Designing a nanobody against AIG2-like protein D

The target is AIG2-like protein D from Arabidopsis thaliana.

Target sequence: MSGTVTMHSVFVYGSLMADDVVRLLLNRIPQTASATLPDFHRFSIKGRVYPAIIPAKSDKVSGKVLFGITDDELNVLDEFEDVEYERENVQVLLTDSSDEKLQTKTYVWAKKDDPDLYGTWDFEEWKQLHMEGFLKMTKEFAEELNLPKSEI

Starting nanobody, numbered sequentially along the chain: EVQVVESGGGLVQPGGSLRLSCAASGFSLSSTLSIIAWYRQAPGNQHERVAIIMGDGSTDYRDSVKGRFTISRDNAKNTGYLQMNSLKSEDTAVYYCATVDLSLSTDGDEEWYWGQGTQVTVSS

Backbone model:
């Protein structure tokens, strides 16, 4: 019997661009494509190692789209992003496909006028300086999601 | 109405070959943003992705089938294929074809179409 299943496209622009982070959260690496999100800026956040995006005319954010995300996996990502981000619908340009347009979900910083947002967040710098520590935190988070046990 | 129909399964001995077909109707596979994927499910297990081919021809394979399985597509026939060589007993499963055209997505919702599956049994 044939049928349909809805899955999700998710544009990511921060720590989720790292395959090791995604593998810890989802226990797999989804199919991806490189993309840019126009009219947004990727900020650093005071006191955090991960970024936020907010609308910003004439700017753009480089990232990638994760395809075939299930409802359960989207719930994991929602919990990972927590209340600091809101999931929103956006249109990106697929940079490997002659800038073809794609409708996708993404995580936008919830507090639009947050004074803690500053500068421009850099993925290569994050990989060099923060990725190891971030993977440790992500592993602990993932272990708590999978608890049938009383362990932390 | 969109339909996806798998065919080509059967009983083969270890080391044998099968070619699975995935025929789509009511839905075009000609878009560069179309995807054809093969999944399989053995009794008591979850579905696992075996192979995927994008509209641009790029592919990815599960490690356990690399070098033995080849995914391909013929957009003129609206059909995908999975050539399965050097089959092993652990390849025994129901094989499902799943397709999507991401250019038709709204709000980041991907509508994947699945067939009913075709049984592959590798047994001596």
């Amino acid at each position: 019997m044939s049928g349909t299943v809805t899955m999700h496209s998710v544009f990511v622009y921060g720590s989720l661009m790292a395959d090791d982070v995604v593998r810890l959260l989802l226990n797999r690496i989804p199919q991806t494509a490189s993309a840019t999100l126009p009219d947004f800026h990727r900020f650093s956040i005071k006191g955090r190692v991960y970024p936020a995006i907010i609308p910003a005319k004439s700017d753009k954010v480089s990232g990638k789209v994760l395809f075939g995300i299930t409802d359960d996996e989207l719930n994991v990502l929602d919990e990972f992003e927590d209340v600091e981000y809101e999931r929103e619908n956006v249109q990106v340009l697929l940079t490997d496909s002659s800038d073809e347009k794609l409708q996708t979900k993404t995580y936008v910083w919830a507090k639009k006028d947050d004074p803690d947002l500053y500068g421009t967040w850099d993925f290569e710098e994050w990989k060099q300086l923060h990725m190891e520590g971030f993977l440790k935190m992500t592993k602990e988070f993932a272990e708590e999601l999978n608890l049938p046990k009383s362990e932390i | 109405e969109v339909q996806v129909v798998e065919s080509g399964g059967g009983l083969v001995q270890p080391g044998g070959s099968l070619r699975l077909s995935c025929a789509a109707s009511g839905f075009s596979l000609s878009s560069t943003l179309s995807i054809i994927a093969w999944y399989r499910q053995a009794p008591g297990n979850q579905h696992e992705r075996v192979a995927i081919i994008m509209g641009d021809g790029s592919t990815d394979y599960r490690d356990s089938v690399k070098g033995r399985f080849t995914i391909s597509r013929d957009n003129a026939k609206n059909t995908g294929y999975l050539q399965m060589n050097s089959l092993k007993s652990e390849d025994t499963a129901v094989y499902y074809c799943a397709t999507v055209d991401l250019s038709l997505s709204t709000d980041g919702d991907e509508e994947w179409y699945w067939g009913q599956g075709t049984q592959v049994t590798v047994s001596s």

Every structure and binding outcome here comes from prediction, and none has been measured.

1. What do the substitutions S34->T and S105->T do to the starting binder? Its S34, in CDR1, has no steady contact with the target, while S105, in CDR3, grazes target Q103. Result: By the model, binding is about as likely as before, and the starting design stays. T34 remains out of contact and T105 only brushes target S9, L102 and Q103, so the added methyl groups seem to find little to do.

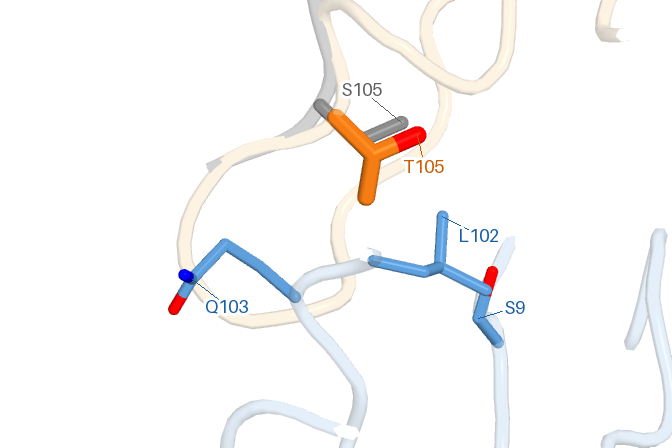
S105->T beside target S9, L102 and Q103, with the old side chain gray, the new one orange and target residues blue. Dashes in these pictures mark polar contacts in a single prediction; the description keeps to bonds found in a majority of the models.

2. What if S34->T comes with W112->Y? Binder W112, in CDR3, pairs its backbone with that of target V5 and rests against target M7. Result: The design is far less likely to bind, by the model, and is dropped. Y112 keeps those contacts and reaches target G68, but binder E110 loses its contact with target F67 and a hydrogen bond to S9. Since T34 touches nothing and is tolerated in step 1, suspicion falls on the smaller ring at 112.

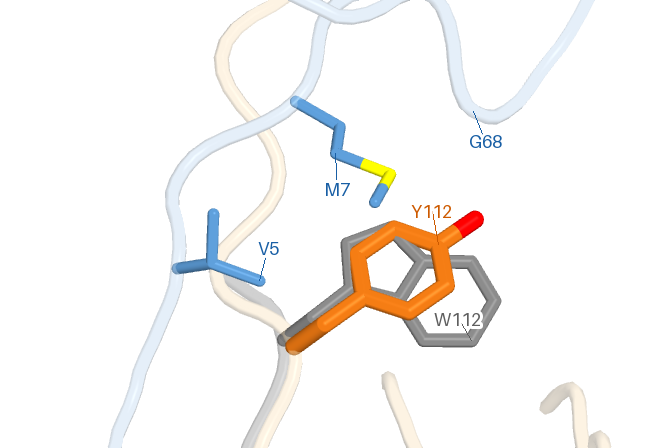
W112->Y with target V5, M7 and G68.

3. How does the binder fare with D107->H and W112->T? Its D107 lies against target N89 and hydrogen-bonds through its backbone to target K105, while W112 meets target V5 and M7. Result: Predicted binding becomes far less likely, and neither substitution is kept. The model cannot place the binder with confidence. Losing the large aromatic side chain is a plausible cause, though the histidine may contribute.

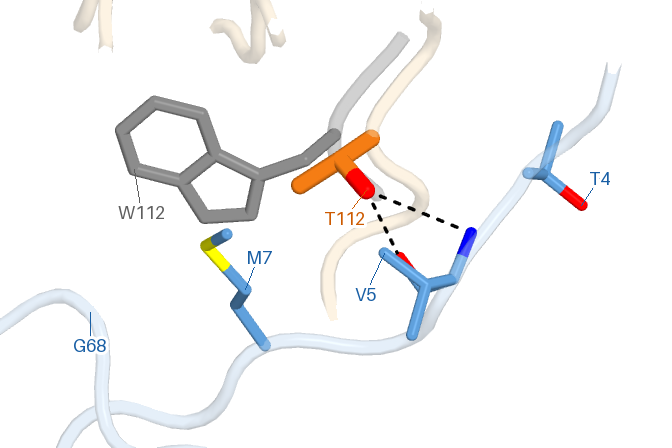
W112->T with target T4, V5, M7 and G68.

4. What happens with D107->N and E111->V, which remove negative charges from CDR3? Binder D107 contacts target N89 and K105, and E111 hydrogen-bonds to target T6. Result: This design is slightly more likely to bind, by the model, and becomes the best design so far. N107 adds a hydrogen bond to target N89 and, through its backbone, to Q103. V111 settles against target T4, and binder M54 reaches target F67. Valine favors an extended backbone, which may suit a segment paired with a target strand, but this step cannot separate the two substitutions.

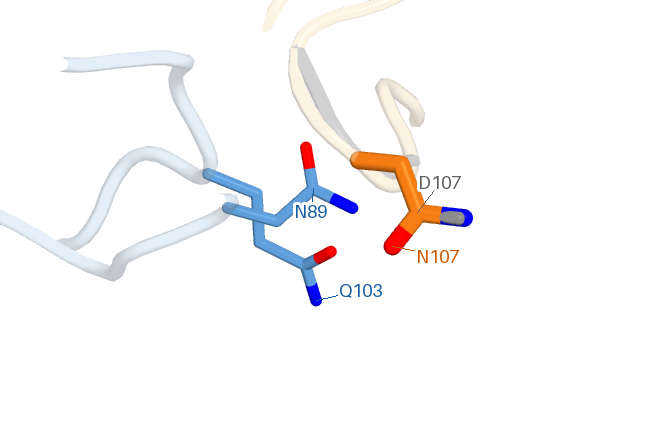
D107->N with target N89 and Q103.

5. What comes of L33->Q together with W112->L? Binder L33, in CDR1, leans on target L94 and E100, and W112 covers target M7. Result: The model finds binding far less likely, so the step 4 design stands. There is no reliable pose to inspect. A polar replacement at 33 and a smaller one at 112 both give up nonpolar surface, and either could be responsible.

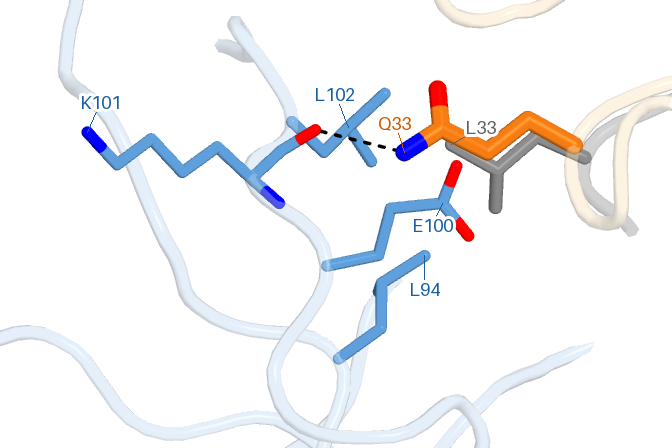
L33->Q with target L94, E100, K101 and L102.

6. What does E110->N do on its own? Binder E110 pairs its backbone with target M7, fits among target M7, H8, S9 and F67, and hydrogen-bonds to S9 and to the backbones of S9 and G68. Result: The variant is far less likely to bind, by the model, and glutamate stays. N110 retains the backbone pairing and a bond to target S9 but loses the rest. Asparagine is shorter and uncharged, so it probably can neither fill this site nor reach the backbone groups that hold the carboxylate.

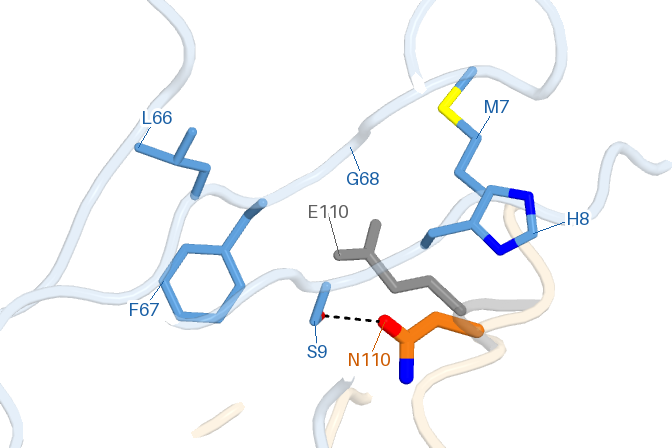
E110->N with target M7, H8, S9, F67 and G68.

7. Where do S58->N and the reversal N107->D lead? Binder S58, in CDR2, skims target Q31, while N107 hydrogen-bonds to target N89, Q103 and K105. Result: The predicted chance of binding hardly moves, and the step 4 design remains. N58 has no steady contact, and D107 still meets target N89 and K105 without the bonds to N89 and Q103. Those bonds may matter little, or new contacts between binder Q116 and target M1 may offset their loss.

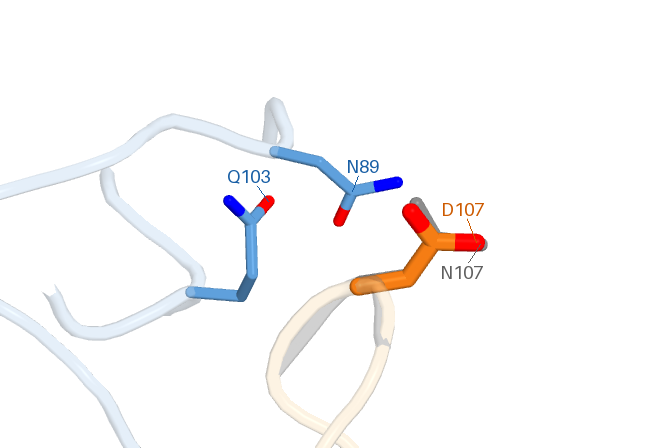
N107->D with target N89 and Q103.

8. What follows from G108->S with W112->M? Binder G108 uses its backbone to bond with target S9 and K105, and W112 sits on target M7. Result: By the model, the pair leaves the nanobody far less likely to bind, and it is discarded. No trustworthy placement emerges. A side chain at 108 may crowd a close backbone approach, while methionine lacks the broad face of tryptophan, but their shares are unknown.

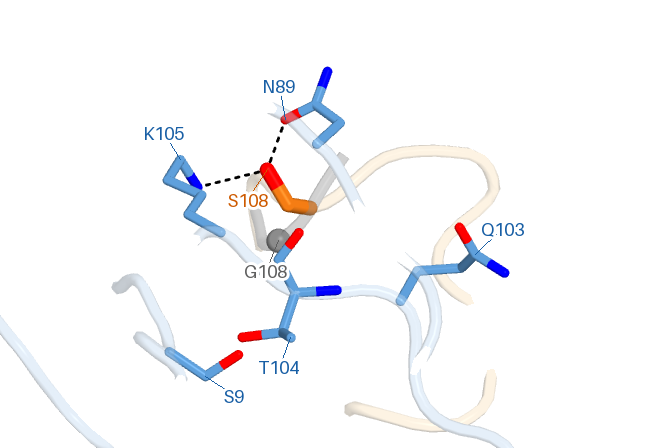
G108->S with target S9, N89, Q103, T104 and K105.

9. How about T32->K and G108->T? Binder T32 hydrogen-bonds to target E100, and G108 pairs backbone to backbone with target S9. Result: Binding is far less likely in the prediction, so both are set aside. Despite its opposite charge, K32 does not engage target E100 and only grazes D96 and S97. T108 presses against target N89, Q103, T104 and K105 but loses the pairing with S9. The new contacts apparently cannot make up for the hydrogen bonds lost.

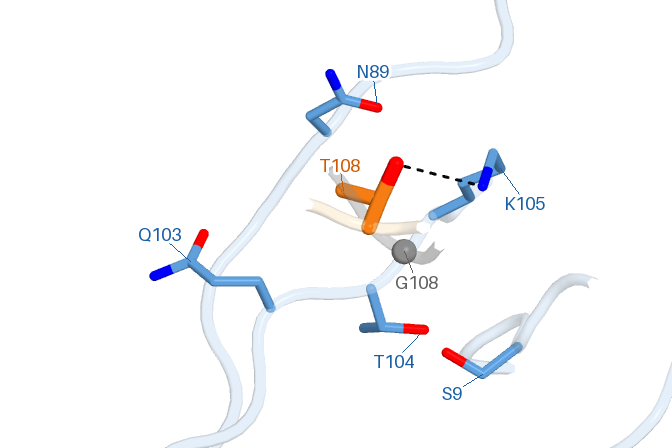
G108->T with target S9, N89, Q103, T104 and K105.

10. What is the effect of S105->L and T106->Q? Both original binder residues touch target Q103 only lightly. Result: The nanobody is less likely to bind, by the model, and neither change is carried forward. L105 meets target L102, while Q106 finds no steady partner. Elsewhere, binder L33, M54 and E110 lose close contact with target E100, F67 and S9 respectively, which suggests that the larger side chains shift the surrounding fit.

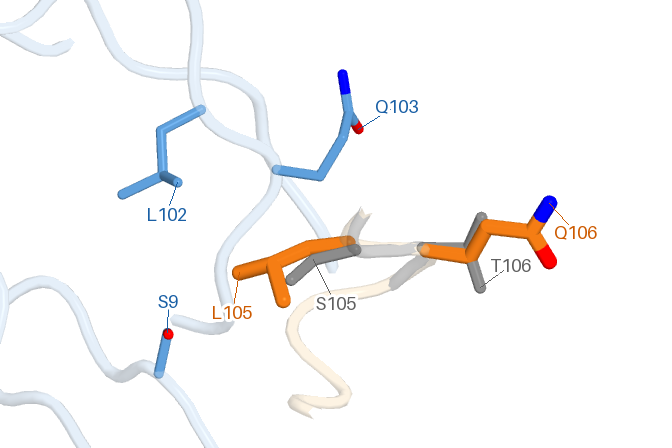
S105->L and T106->Q with target S9, L102 and Q103.

11. And S105->N alone? The binder's serine sits just within reach of target Q103. Result: The model makes binding slightly more likely, and this is now the best design so far. N105 lies against target Q103 and hydrogen-bonds to its backbone and to target S9. A short amide seems to have the reach that serine and threonine lack, along with the polarity missing from leucine.

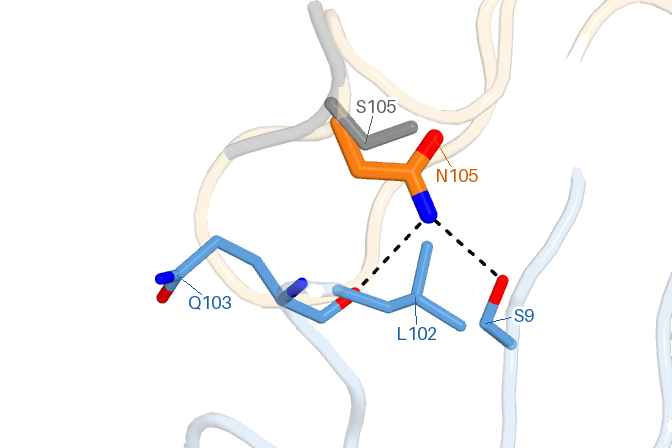
S105->N with target S9, L102 and Q103.

12. What do the aromatic substitutions L33->Y and N107->W bring? Binder L33 touches target L94 and E100, and N107 touches target N89 and K105. Result: They make the design far less likely to bind, by the model, and are dropped. Both residues keep those partners, with Y33 adding hydrogen bonds to target S97. However, target E100 trades its bond with binder T32 for bonds with binder S31 and S103, and ends up near the like charge of binder D101. That rearrangement may be the cost of the added bulk.

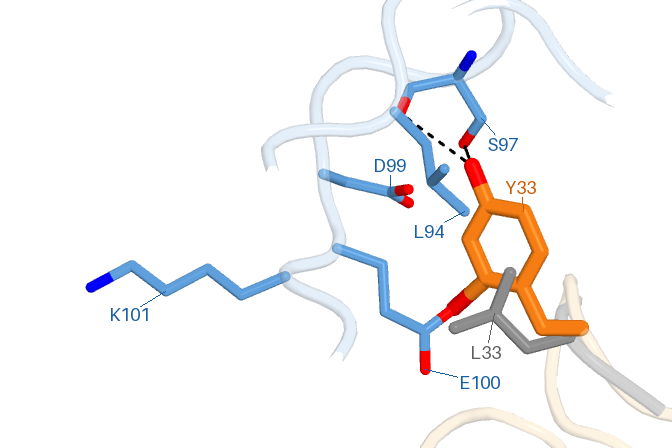
L33->Y with target L94, S97 and E100.

13. How does N107->D behave by itself? In the best design so far, binder N107 rests on target N89 and bonds through its backbone to target K105. Result: Modelled binding is about equally likely, and N107 stays. D107 makes the same contacts, so the position appears to accept either an amide or an acid of this size.

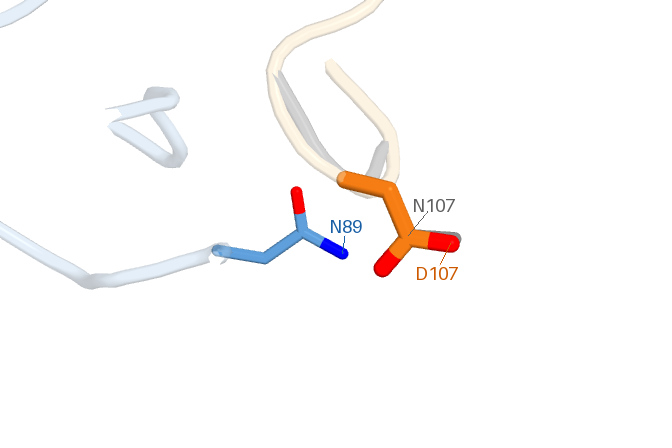
N107->D with target N89.

14. What changes with V111->T, which swaps a methyl group for a hydroxyl? Binder V111 sits against target T4. Result: The design is about as likely to bind as before, by the model, and valine is retained. T111 holds the same contact, while binder D109 and Q116 gain hydrogen bonds to target H8 and S2 respectively. The shared branched shape may count for more here than polarity.

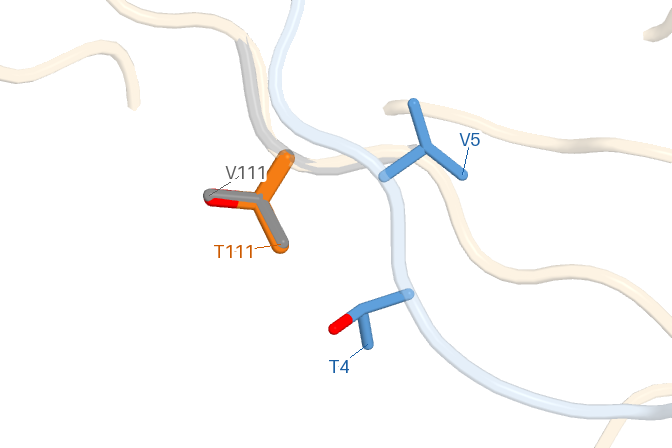
V111->T with target T4 and V5.

15. What about E110->K with V111->Y? Binder E110 nestles among target M7, H8, S9, F67 and G68, and V111 touches target T4. Result: Binding becomes far less likely, by the model, and the step 11 design stands. The pose is too uncertain to give contacts. Reversing the charge at 110 would be expected to break its hydrogen-bond network, in keeping with step 6, though the bulky tyrosine may also interfere.

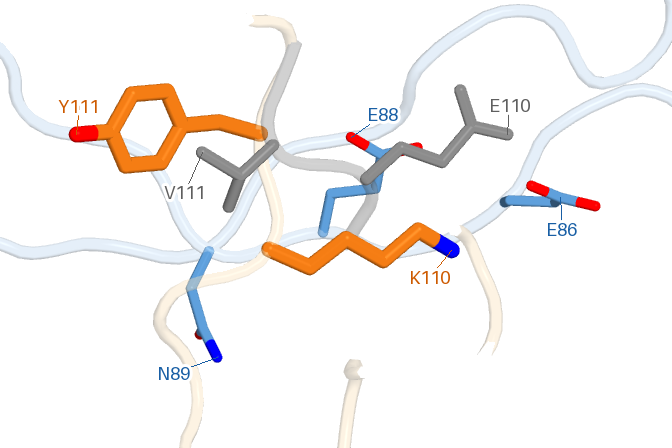
E110->K and V111->Y, with the old binder laid onto the new pose near target E86, E88 and N89.

16. How do I35->W and M54->R play out? Binder I35, in CDR1, has no steady target contact, and M54, in CDR2, lies against target Q31 and F67. Result: The nanobody is slightly more likely to bind, by the model, and both join the best design so far. W35 now covers target Q31 and F67, while binder R54 and D60 hydrogen-bond to Q31. Binder R49 also no longer sits near the like charge of target R28. The two substitutions may divide the work, with the ring supplying surface and the arginine a polar bond.

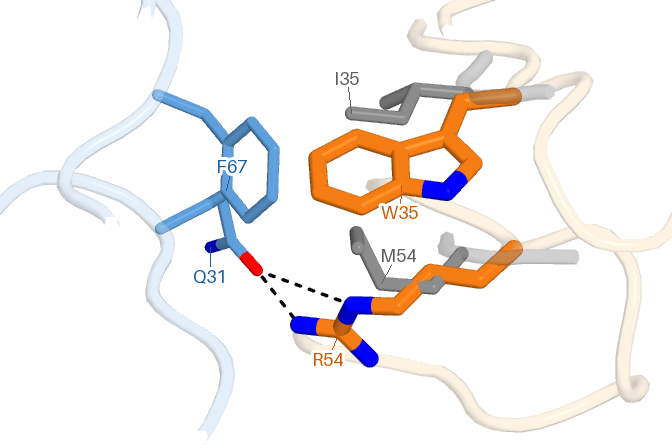
I35->W and M54->R with target Q31 and F67.

17. What do D56->N in CDR2 and T106->V in CDR3 do? Neither binder residue has a lasting contact with the target in the current design. Result: The predicted likelihood of binding is essentially unchanged, and the step 16 design stays. The new side chains are also out of contact, which probably explains the tolerance despite some shifted contacts elsewhere.

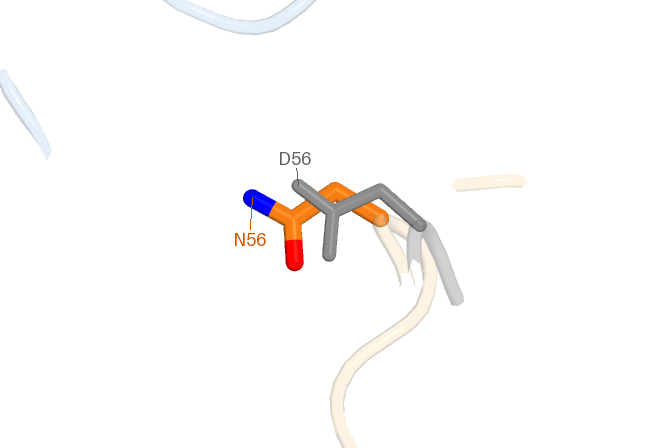
D56->N, with no target residue close enough to be drawn.

18. What happens with S31->N and N105->R? Binder S31 has no steady partner, while N105 hydrogen-bonds to target S9 and the backbone of Q103. Result: By the model, this variant is far less likely to bind, and it is dropped. N31 remains free, and R105 keeps those bonds and adds contact with target L102. Yet binder N107 loses target N89, and binder L33 loses target L94. The long arginine may displace its neighbors, although an effect of N31 cannot be excluded.

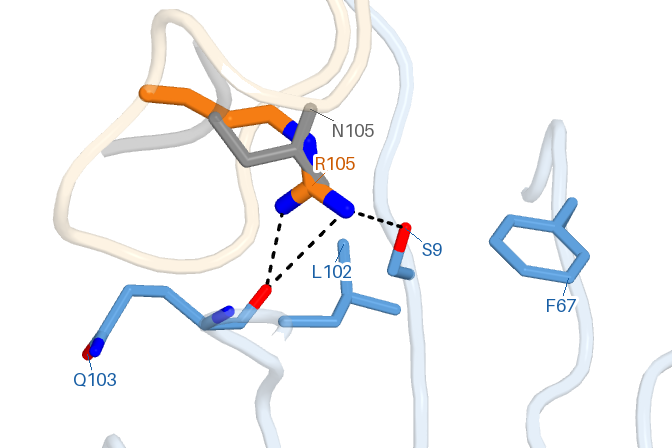
N105->R with target S9, F67, L102 and Q103.

19. What comes of G55->A and D60->N, both in CDR2? Binder G55 makes no steady contact, and D60 hydrogen-bonds to target Q31. Result: The design is more likely to bind, by the model, and both substitutions are kept. A55 has no steady partner and N60 only brushes target Q31, so their contacts do not explain the gain. An effect on loop shape or charge is possible.

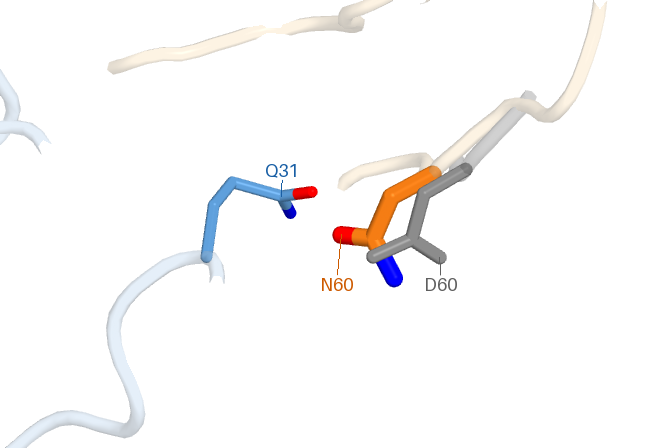
D60->N with target Q31.

The best design overall comes from step 19 and carries I35->W, M54->R, G55->A, D60->N, S105->N, D107->N and E111->V. By the model, it is far more likely to bind than the starting nanobody, and its interface is predicted with confidence.

Final sequence: EVQVVESGGGLVQPGGSLRLSCAASGFSLSSTLSWIAWYRQAPGNQHERVAIIRADGSTNYRDSVKGRFTISRDNAKNTGYLQMNSLKSEDTAVYYCATVDLSLNTNGDEVWYWGQGTQVTVSS

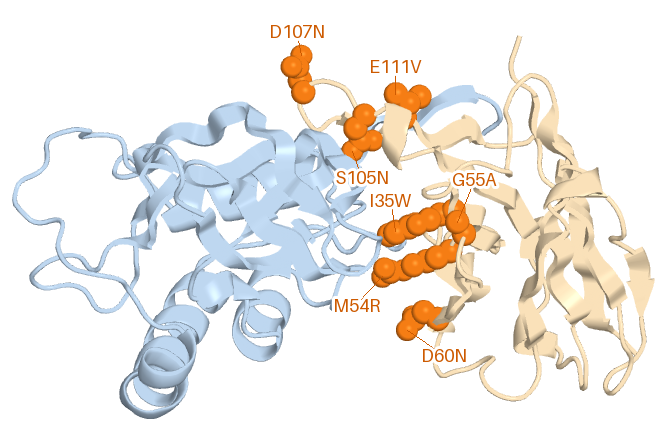
The whole final complex, with the target pale blue, the binder pale orange and the side chains that differ from the start as orange spheres.

The predictions favor a binder whose CDR3 and following framework run along the target's N-terminal strand, with binder G108, E110, W112 and W114 pairing backbones with target S9, M7, V5 and G3 respectively. Glutamate at 110 has the most direct support. Glycine at 108 and tryptophan at 112 also look important, although their replacements always come with a second substitution. Binder D109 forms a salt bridge with target K105 but is never varied.

Around this core, the predictions favor asparagine at binder position 105 for bonding to target S9 and Q103, asparagine or aspartate at 107 against target N89, and valine or threonine at 111 against target T4. They also favor keeping binder T32 and L33 by target E100 and L94, and placing the aromatic W35 and polar R54 together at the target's Q31 and F67 patch. Binder A55 and N60 help as a pair, for reasons that remain unclear.

The changes to avoid, by the model, are shortening or reversing the charge of binder E110, adding a side chain at 108 and shrinking W112. Designs with bulky residues at 33, 105 or 107 also fare poorly, even when they make new contacts, so an added contact is best judged by what it displaces.